# Nanobody replacements against a Desulfovibrionaceae regulator

The target is a putative HTH-type transcriptional regulator from Desulfovibrionaceae, possibly a single domain of it.

Target sequence: MDGTELVMVPLVQARLAAGSGSFESSGEVNGRYAFRNEFLSRRGNPAQMVLMRVAGDSMEPKIENDDTVLIDQSQREPRPGQVYAIGVEDMVYLKMIDTLPGKMLLKSYNPAYPPIEVDIEGDLVHGVRIIGHVVWVGRELP

Starting nanobody, numbered sequentially along its chain: DVQLQASGGGSVQAGGSLRLSCVASQNIVNFLIMGWYRQVPGSQRERVALISNDKIIYAGSVEGRFTISRDNAKNSIYLQMNNLKPEDSAVYYCRAIYRKAYWGQGTQVTVSS

Predicted starting complex, target first:
Amino acid sequence: MDGTELVMVPLVQARLAAGSGSFESSGEVNGRYAFRNEFLSRRGNPAQMVLMRVAGDSMEPKIENDDTVLIDQSQREPRPGQVYAIGVEDMVYLKMIDTLPGKMLLKSYNPAYPPIEVDIEGDLVHGVRIIGHVVWVGRELP
Amino acid sequence: DVQLQASGGGSVQAGGSLRLSCVASQNIVNFLIMGWYRQVPGSQRERVALISNDKIIYAGSVEGRFTISRDNAKNSIYLQMNNLKPEDSAVYYCRAIYRKAYWGQGTQVTVSS
Repeated sequence: MDGTELVMVPLVQARLAAGSGSFESSGEVNGRYAFRNEFLSRRGNPAQMVLMRVAGDSMEPKIENDDTVLIDQSQREPRPGQVYAIGVEDMVYLKMIDTLPGKMLLKSYNPAYPPIEVDIEGDLVHGVRIIGHVVWVGRELP
Repeated sequence: DVQLQASGGGSVQAGGSLRLSCVASQNIVNFLIMGWYRQVPGSQRERVALISNDKIIYAGSVEGRFTISRDNAKNSIYLQMNNLKPEDSAVYYCRAIYRKAYWGQGTQVTVSS
């Protein structure tokens, strides 16, 4: 085992391909970032991880606009207090998720964004999906 | 259930402008997404613009010409359509996702050359 091995993680656009729920690959991968395999493996499955730039302020103060998040797409079972990337149509959001019978409650750190209840039975099953678990946040300083 | 009422369609010459409105029957602050789709007969509905509390996206074909906006006090979204082209002719539908997915009834936009 080589825990010192580097794993190159792609930076993807915060947009999903129509009808698939996979991150859109417009041929614009804006780089790859090296992480130690041991670091990634403690947080999930490195082969299923991507980086994404944060747009918006709904997760402030904990996750800020222009932060970079590491998303593990192998983890899609919501746990309390954890942050997930969620697909709605072809937009990607960051939310905390509580599960209720037949519903999800999508929560933001920023109190200006009230919790949003989503029915996961019936018509909405095709419009909202959990993409992956946010396991790390990085912030570039000027 | 949410009712979405779209209006503002009509006929206009190429280069002209129209403003579409969509009024929701309840408070839109908690809506996950609202937006506009359009459909030409024989084709699938295509996304024109989507808006949430902190994000906006446009179809590439309308970027720079169309502007989506939201007025929470009026439970409404708008689509300002400038520099209209004949290829923008379609039925425009309001879309919302709030607990469930909803469509409004369409409003026809016709752009003559």

All structures and outcomes here are computed predictions, not measurements.

## Leu32→Val, Ser52→Lys, Asp54→Ser

Q: With the starting nanobody as the template, what do Val32 in CDR1 and Lys52 and Ser54 in CDR2 do?

A: They are predicted to destabilize the complex. In the template, Leu32 rests against target Val88, Leu106 and Ile116, Ser52 meets target Tyr93, and Asp54 hydrogen-bonds to target Ser58. The design cannot be placed reliably, so its contacts are unknown.

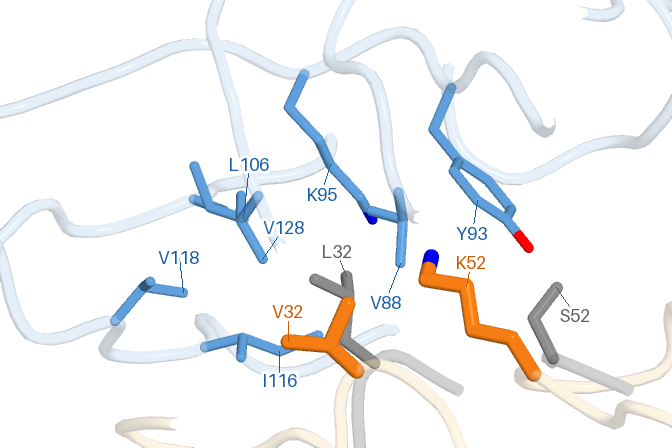
Leu32→Val and Ser52→Lys near target Val88, Tyr93 and Ile116, with old side chains gray, new ones orange and target residues blue. Only one of the repeated predictions is pictured each time, with dashes for its possible hydrogen bonds; some don't hold up in repeat predictions, and the text doesn't count them.

## Asn30→Thr, Leu32→Ile, Ser52→Glu

Q: What about Thr30 and Ile32 in CDR1, with Glu52?

A: The modelled interaction gets weaker. Asn30 only grazes the target, whereas Ile32 reshapes a hydrophobic contact and Glu52 brings a long acid toward target Tyr93. Without a dependable pose, the cause stays open.

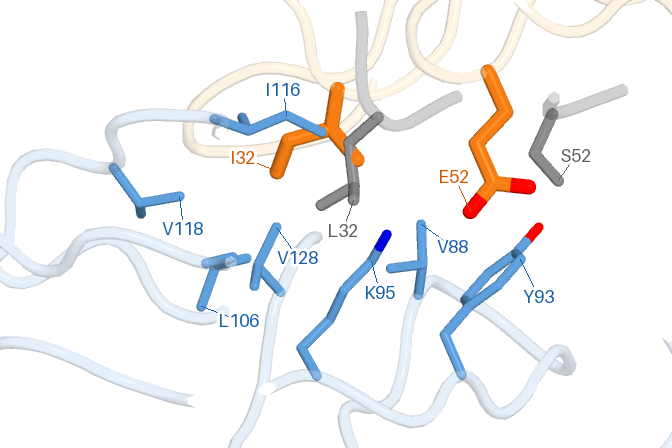
Leu32→Ile and Ser52→Glu near target Val88, Tyr93 and Leu106.

## Ile33→Phe

Q: How does an aromatic ring fare at CDR1 position 33?

A: Predicted binding is essentially unchanged. Phenylalanine meets target Val88 and Met91 just as isoleucine does, while binder Arg47 and Ile97 lose some packing. The ring seems tolerated, but the template stays.

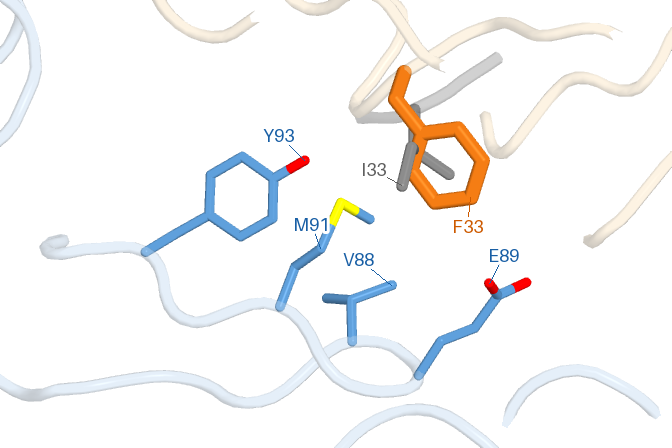
Ile33→Phe beside target Val88 and Met91.

## Leu50→Lys, Ser52→Arg, Arg99→Leu

Q: What if CDR2 takes Lys50 and Arg52, and CDR3 takes Leu99?

A: This is predicted to diminish binding. Positive charges replace residues facing target Met91 and Tyr93, and leucine cannot reproduce Arg99's salt bridges to target Glu117 and Asp119. Either might matter, but the pose is too uncertain to tell.

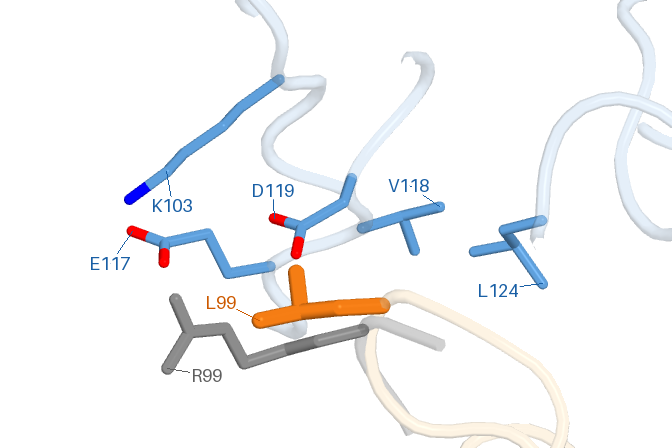
Arg99→Leu, laid onto the template's pose, near target Glu117 and Asp119.

## Asn30→Asp, Phe31→Leu, Leu50→Phe

Q: How do Asp30 and Leu31 in CDR1 combine with Phe50?

A: The complex is predicted to be destabilized. Asn30 and Phe31 merely brush target Ile116, while Leu50 lies against target Met91. A ring might crowd that spot, though no trustworthy pose is available to check.

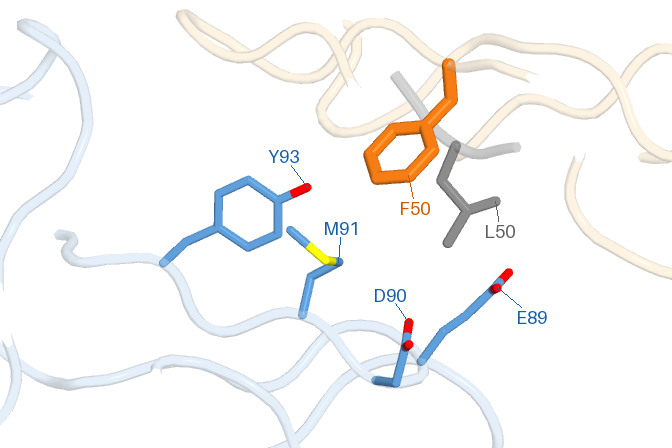
Leu50→Phe near target Met91 and Tyr93.

## Leu32→Gln, Lys55→Val, Arg99→Met

Q: What follows from Gln32, Val55 and Met99, spread across the CDRs?

A: A weaker modelled interaction follows. Glutamine brings polarity to Leu32's hydrophobic site, valine lacks the amine with which Lys55 bonds to the backbone of target Val92, and methionine removes Arg99's charge. The design's placement is unresolved.

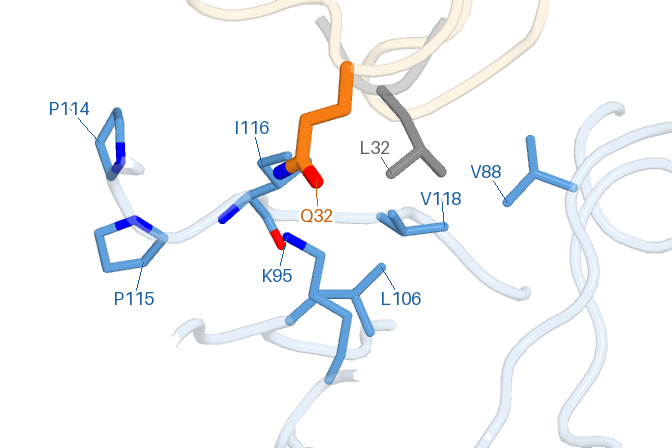
Leu32→Gln, laid onto the template's pose, near target Val88, Leu106 and Ile116.

## Asn30→Gly, Leu50→His, Arg99→Tyr

Q: How does the nanobody respond to Gly30, His50 and Tyr99?

A: These replacements are predicted to diminish binding. Histidine is a more polar partner than leucine for target Met91, and tyrosine cannot form Arg99's salt bridges. With no credible pose, neither explanation can be confirmed.

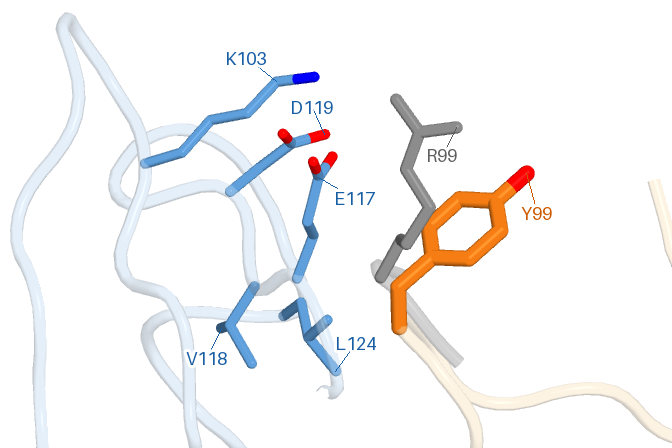
Arg99→Tyr near target Glu117 and Asp119.

## Asn53→Asp, Asp54→Asn, Arg99→Thr

Q: What if CDR2 positions 53 and 54 swap residues while position 99 becomes threonine?

A: Predicted stability holds about level, and the template stays. Asp53 keeps Asn53's contact with target Tyr113, and Asn54 trades the old contacts for a hydrogen bond to the backbone of target Ala55. Thr99 loses the salt bridges but retains the backbone bond to target Asp119. Arginine thus seems dispensable here, although opposing effects could be cancelling.

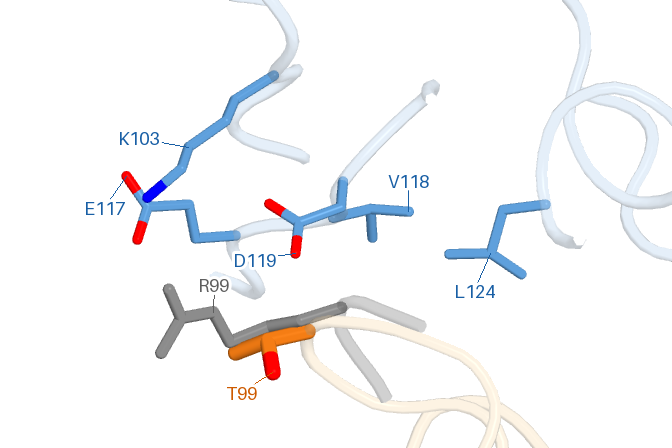
Arg99→Thr near target Glu117 and Asp119.

## Ile56→Tyr, Ile57→Ala, Lys100→Tyr

Q: What do Tyr56 and Ala57 in CDR2 do alongside Tyr100 in CDR3?

A: The modelled interaction hardly changes. Position 56 still skims target Met91, and position 57 still rests on it. Tyr100 contacts and hydrogen-bonds to target Asp119, which lysine only grazes, but the set brings no net gain and is not kept.

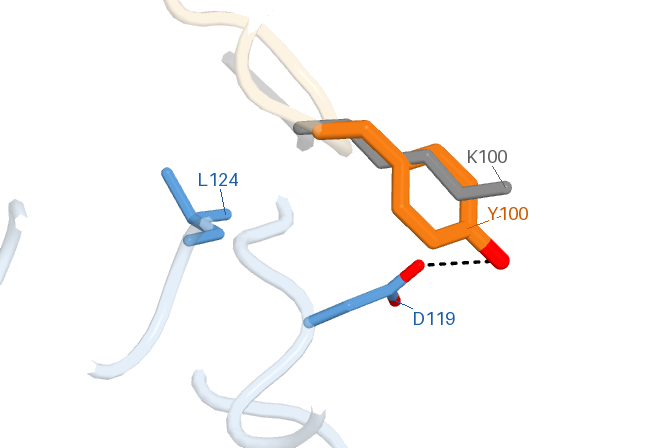
Lys100→Tyr near target Asp119 and Leu124.

## Asn53→Asp

Q: What does Asp53 do by itself in CDR2?

A: It is predicted to stabilize the complex. Aspartate keeps the contact with target Tyr113 and adds packing against target Tyr93, a hydrogen bond to target Ser58 and a salt bridge to target Lys95. Binder Asp54 gains backbone partners too, although Leu32 loses some contacts. Charge pairing, which asparagine cannot offer, plausibly explains the gain. This design becomes the template.

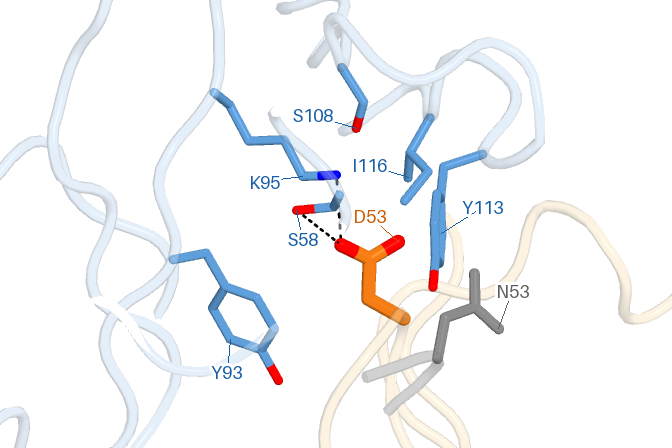
Asn53→Asp among target Ser58, Tyr93, Lys95 and Tyr113.

## Asp54→Asn

Q: With Asp53 in place, what does an amide do at position 54?

A: The modelled interaction weakens. Despite the nearby negative charge of target Asp57, Asp54 hydrogen-bonds to that residue's backbone and to target Ser58. A carboxylate may accept these bonds better than an amide, though the new pose is uncertain. This also suggests that Asn54 masked Asp53's benefit in the earlier swap.

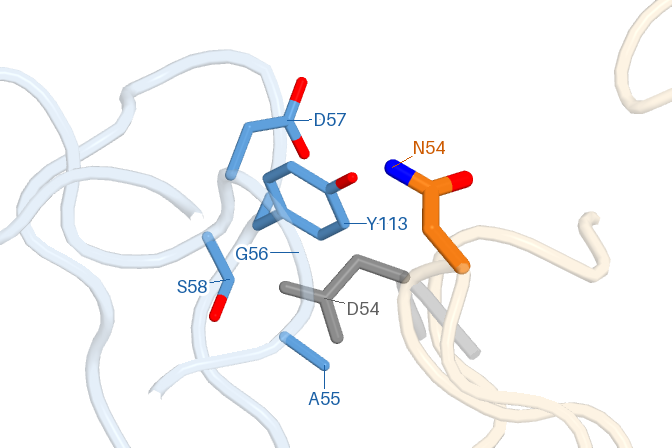
Asp54→Asn near target Gly56, Asp57 and Ser58.

## Asn30→Trp, Asp54→Glu, Arg99→Tyr

Q: How do the larger side chains of Trp30 and Glu54 fare with Tyr99?

A: They are predicted to destabilize the complex severely. Trp30 adds bulk near target Pro114, Glu54 extends the acid beside target Ser58, and Tyr99 forfeits salt bridges to target Glu117 and Asp119. No reliable pose emerges to separate these effects.

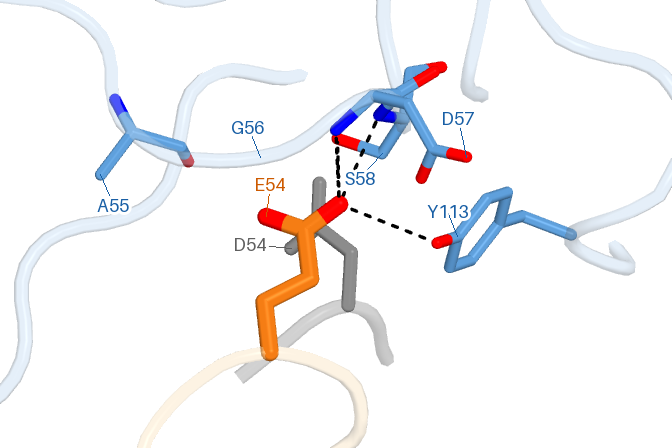
Asp54→Glu near target Gly56, Asp57 and Ser58.

## Leu32→Val, Leu50→Val, Ser52→Pro

Q: What happens with valines at positions 32 and 50 and proline at 52?

A: Binding is predicted to diminish. Val32 keeps target Val88 but loses target Ile116, and Val50 scarcely reaches target Met91. Pro52 lacks the hydrogen bond that Ser52 makes to target Tyr93 in this template. Shorter reach and the missing hydroxyl may both contribute.

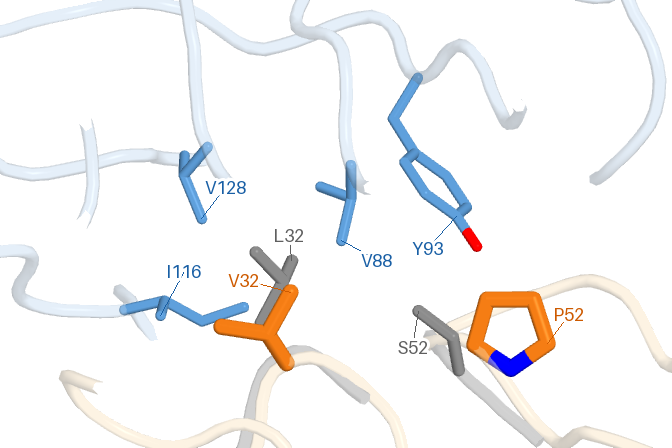
Leu32→Val and Ser52→Pro near target Val88, Tyr93 and Ile116.

## Lys55→Met

Q: What does methionine do at CDR2 position 55?

A: It is predicted to destabilize the complex. Lys55 lies against target Tyr93 and hydrogen-bonds to the backbone of target Ala55, whereas methionine contacts target Met91 instead. Binder Asp53 also loses its salt bridge to target Lys95, so the cost may come from disturbing the surrounding loop.

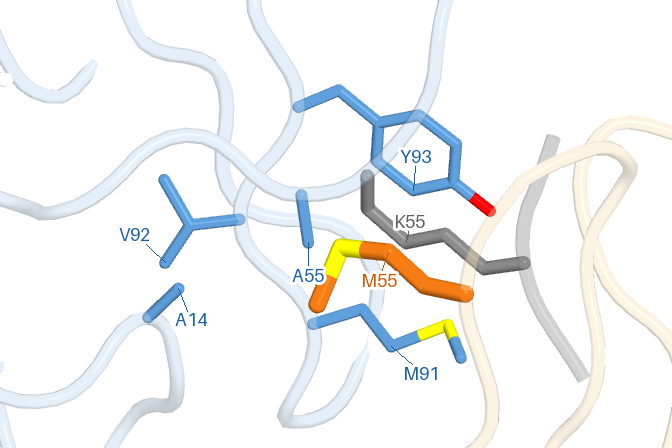
Lys55→Met near target Ala55, Met91 and Tyr93.

## Asn30→Tyr, Ile33→Leu, Lys55→Ser

Q: How do Tyr30 and Leu33 in CDR1 combine with Ser55?

A: The modelled interaction gets stronger. Tyr30 settles against target Pro114, which asparagine only brushes, and Leu33 adds target Glu89 to its contacts with Val88 and Met91. Ser55 makes little contact, so lysine is not essential there. Fuller CDR1 packing may explain the gain, though no single replacement can be credited. All three enter the template.

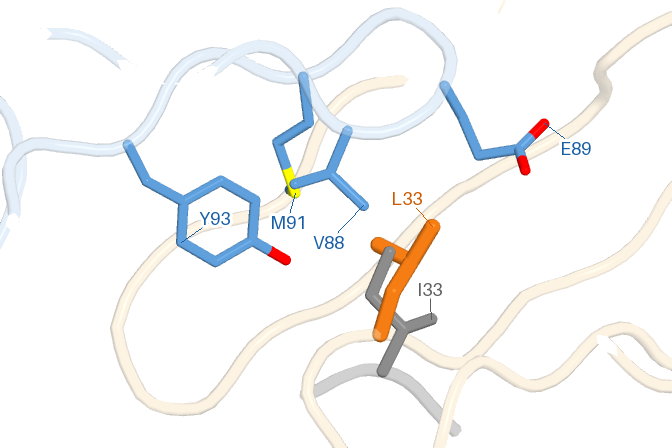
Ile33→Leu beside target Val88, Glu89 and Met91.

## Ser52→Asp

Q: What does a short acid do at CDR2 position 52?

A: It is predicted to boost binding greatly, and becomes part of the template. Aspartate keeps serine's contacts with target Met91 and Tyr93 and restores the hydrogen bond to Tyr93, missing since the previous change of template. The pose also shifts, bringing Tyr30 onto target Ala112 and Tyr113, and Leu33 onto target Tyr93. A carboxylate is a good acceptor for a tyrosine hydroxyl, but the rearrangement may contribute too.

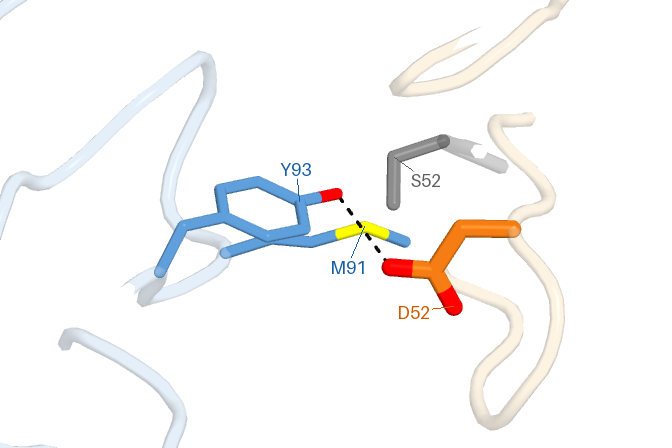
Ser52→Asp beside target Met91 and Tyr93.

## Tyr98→Asn

Q: What if CDR3 position 98 exchanges its ring for an amide?

A: The modelled interaction becomes far weaker. Tyr98 lies against target Pro114, and aromatic rings pair well with proline. Asparagine probably cannot supply that surface, although its pose is not dependable.

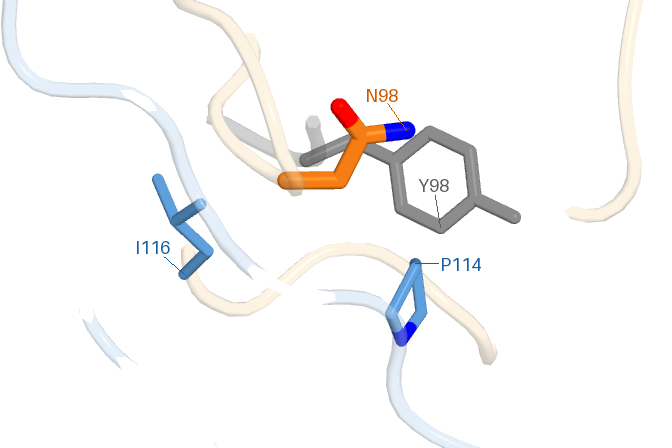
Tyr98→Asn, laid onto the template's pose, near target Pro114 and Ile116.

## What this target wants

The best design carries Asn30→Tyr, Ile33→Leu, Ser52→Asp, Asn53→Asp and Lys55→Ser. It is predicted to bind far more strongly than the start, with a confidently modelled interface.

Final sequence: DVQLQASGGGSVQAGGSLRLSCVASQNIVYFLLMGWYRQVPGSQRERVALIDDDSIIYAGSVEGRFTISRDNAKNSIYLQMNNLKPEDSAVYYCRAIYRKAYWGQGTQVTVSS

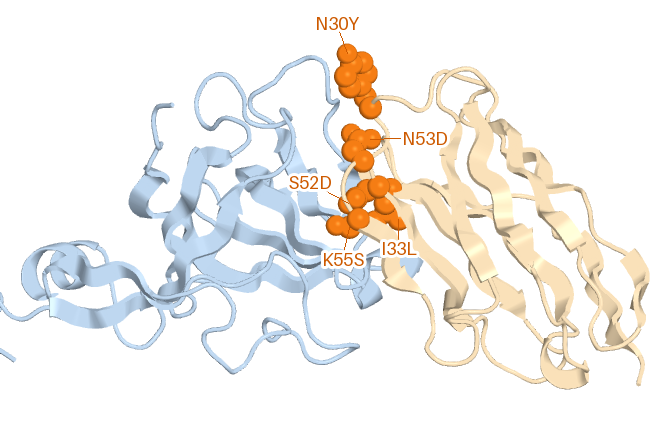
The final complex, with the target pale blue, the binder pale orange and side chains that differ from the start as orange spheres.

The predictions favor short acids in CDR2, above all Asp52 against target Tyr93. Asp53 and Asp54 each outperform asparagine in earlier templates, although Asp53's salt bridge is absent from the final pose.

They also favor aromatic and hydrophobic coverage: Tyr98 on target Pro114, Tyr30 on target Ala112 and Tyr113, Leu32 on target Val88, Tyr93 and Ile116, and Leu33 on target Tyr93. Of these, only Tyr98 has its value tested alone.

Binder Tyr37, Arg47, Arg95 and Trp103, never varied, supply polar or positive partners for target Glu89, Asp90 and Asp123, while Arg99 bonds backbone to backbone with target Glu117.

The predictions argue against asparagine at binder positions 54 and 98, and methionine at 55. Every design that replaces Leu32 or Leu50 also has a weaker modelled interaction, but always alongside other replacements, so keeping those leucines is a precaution.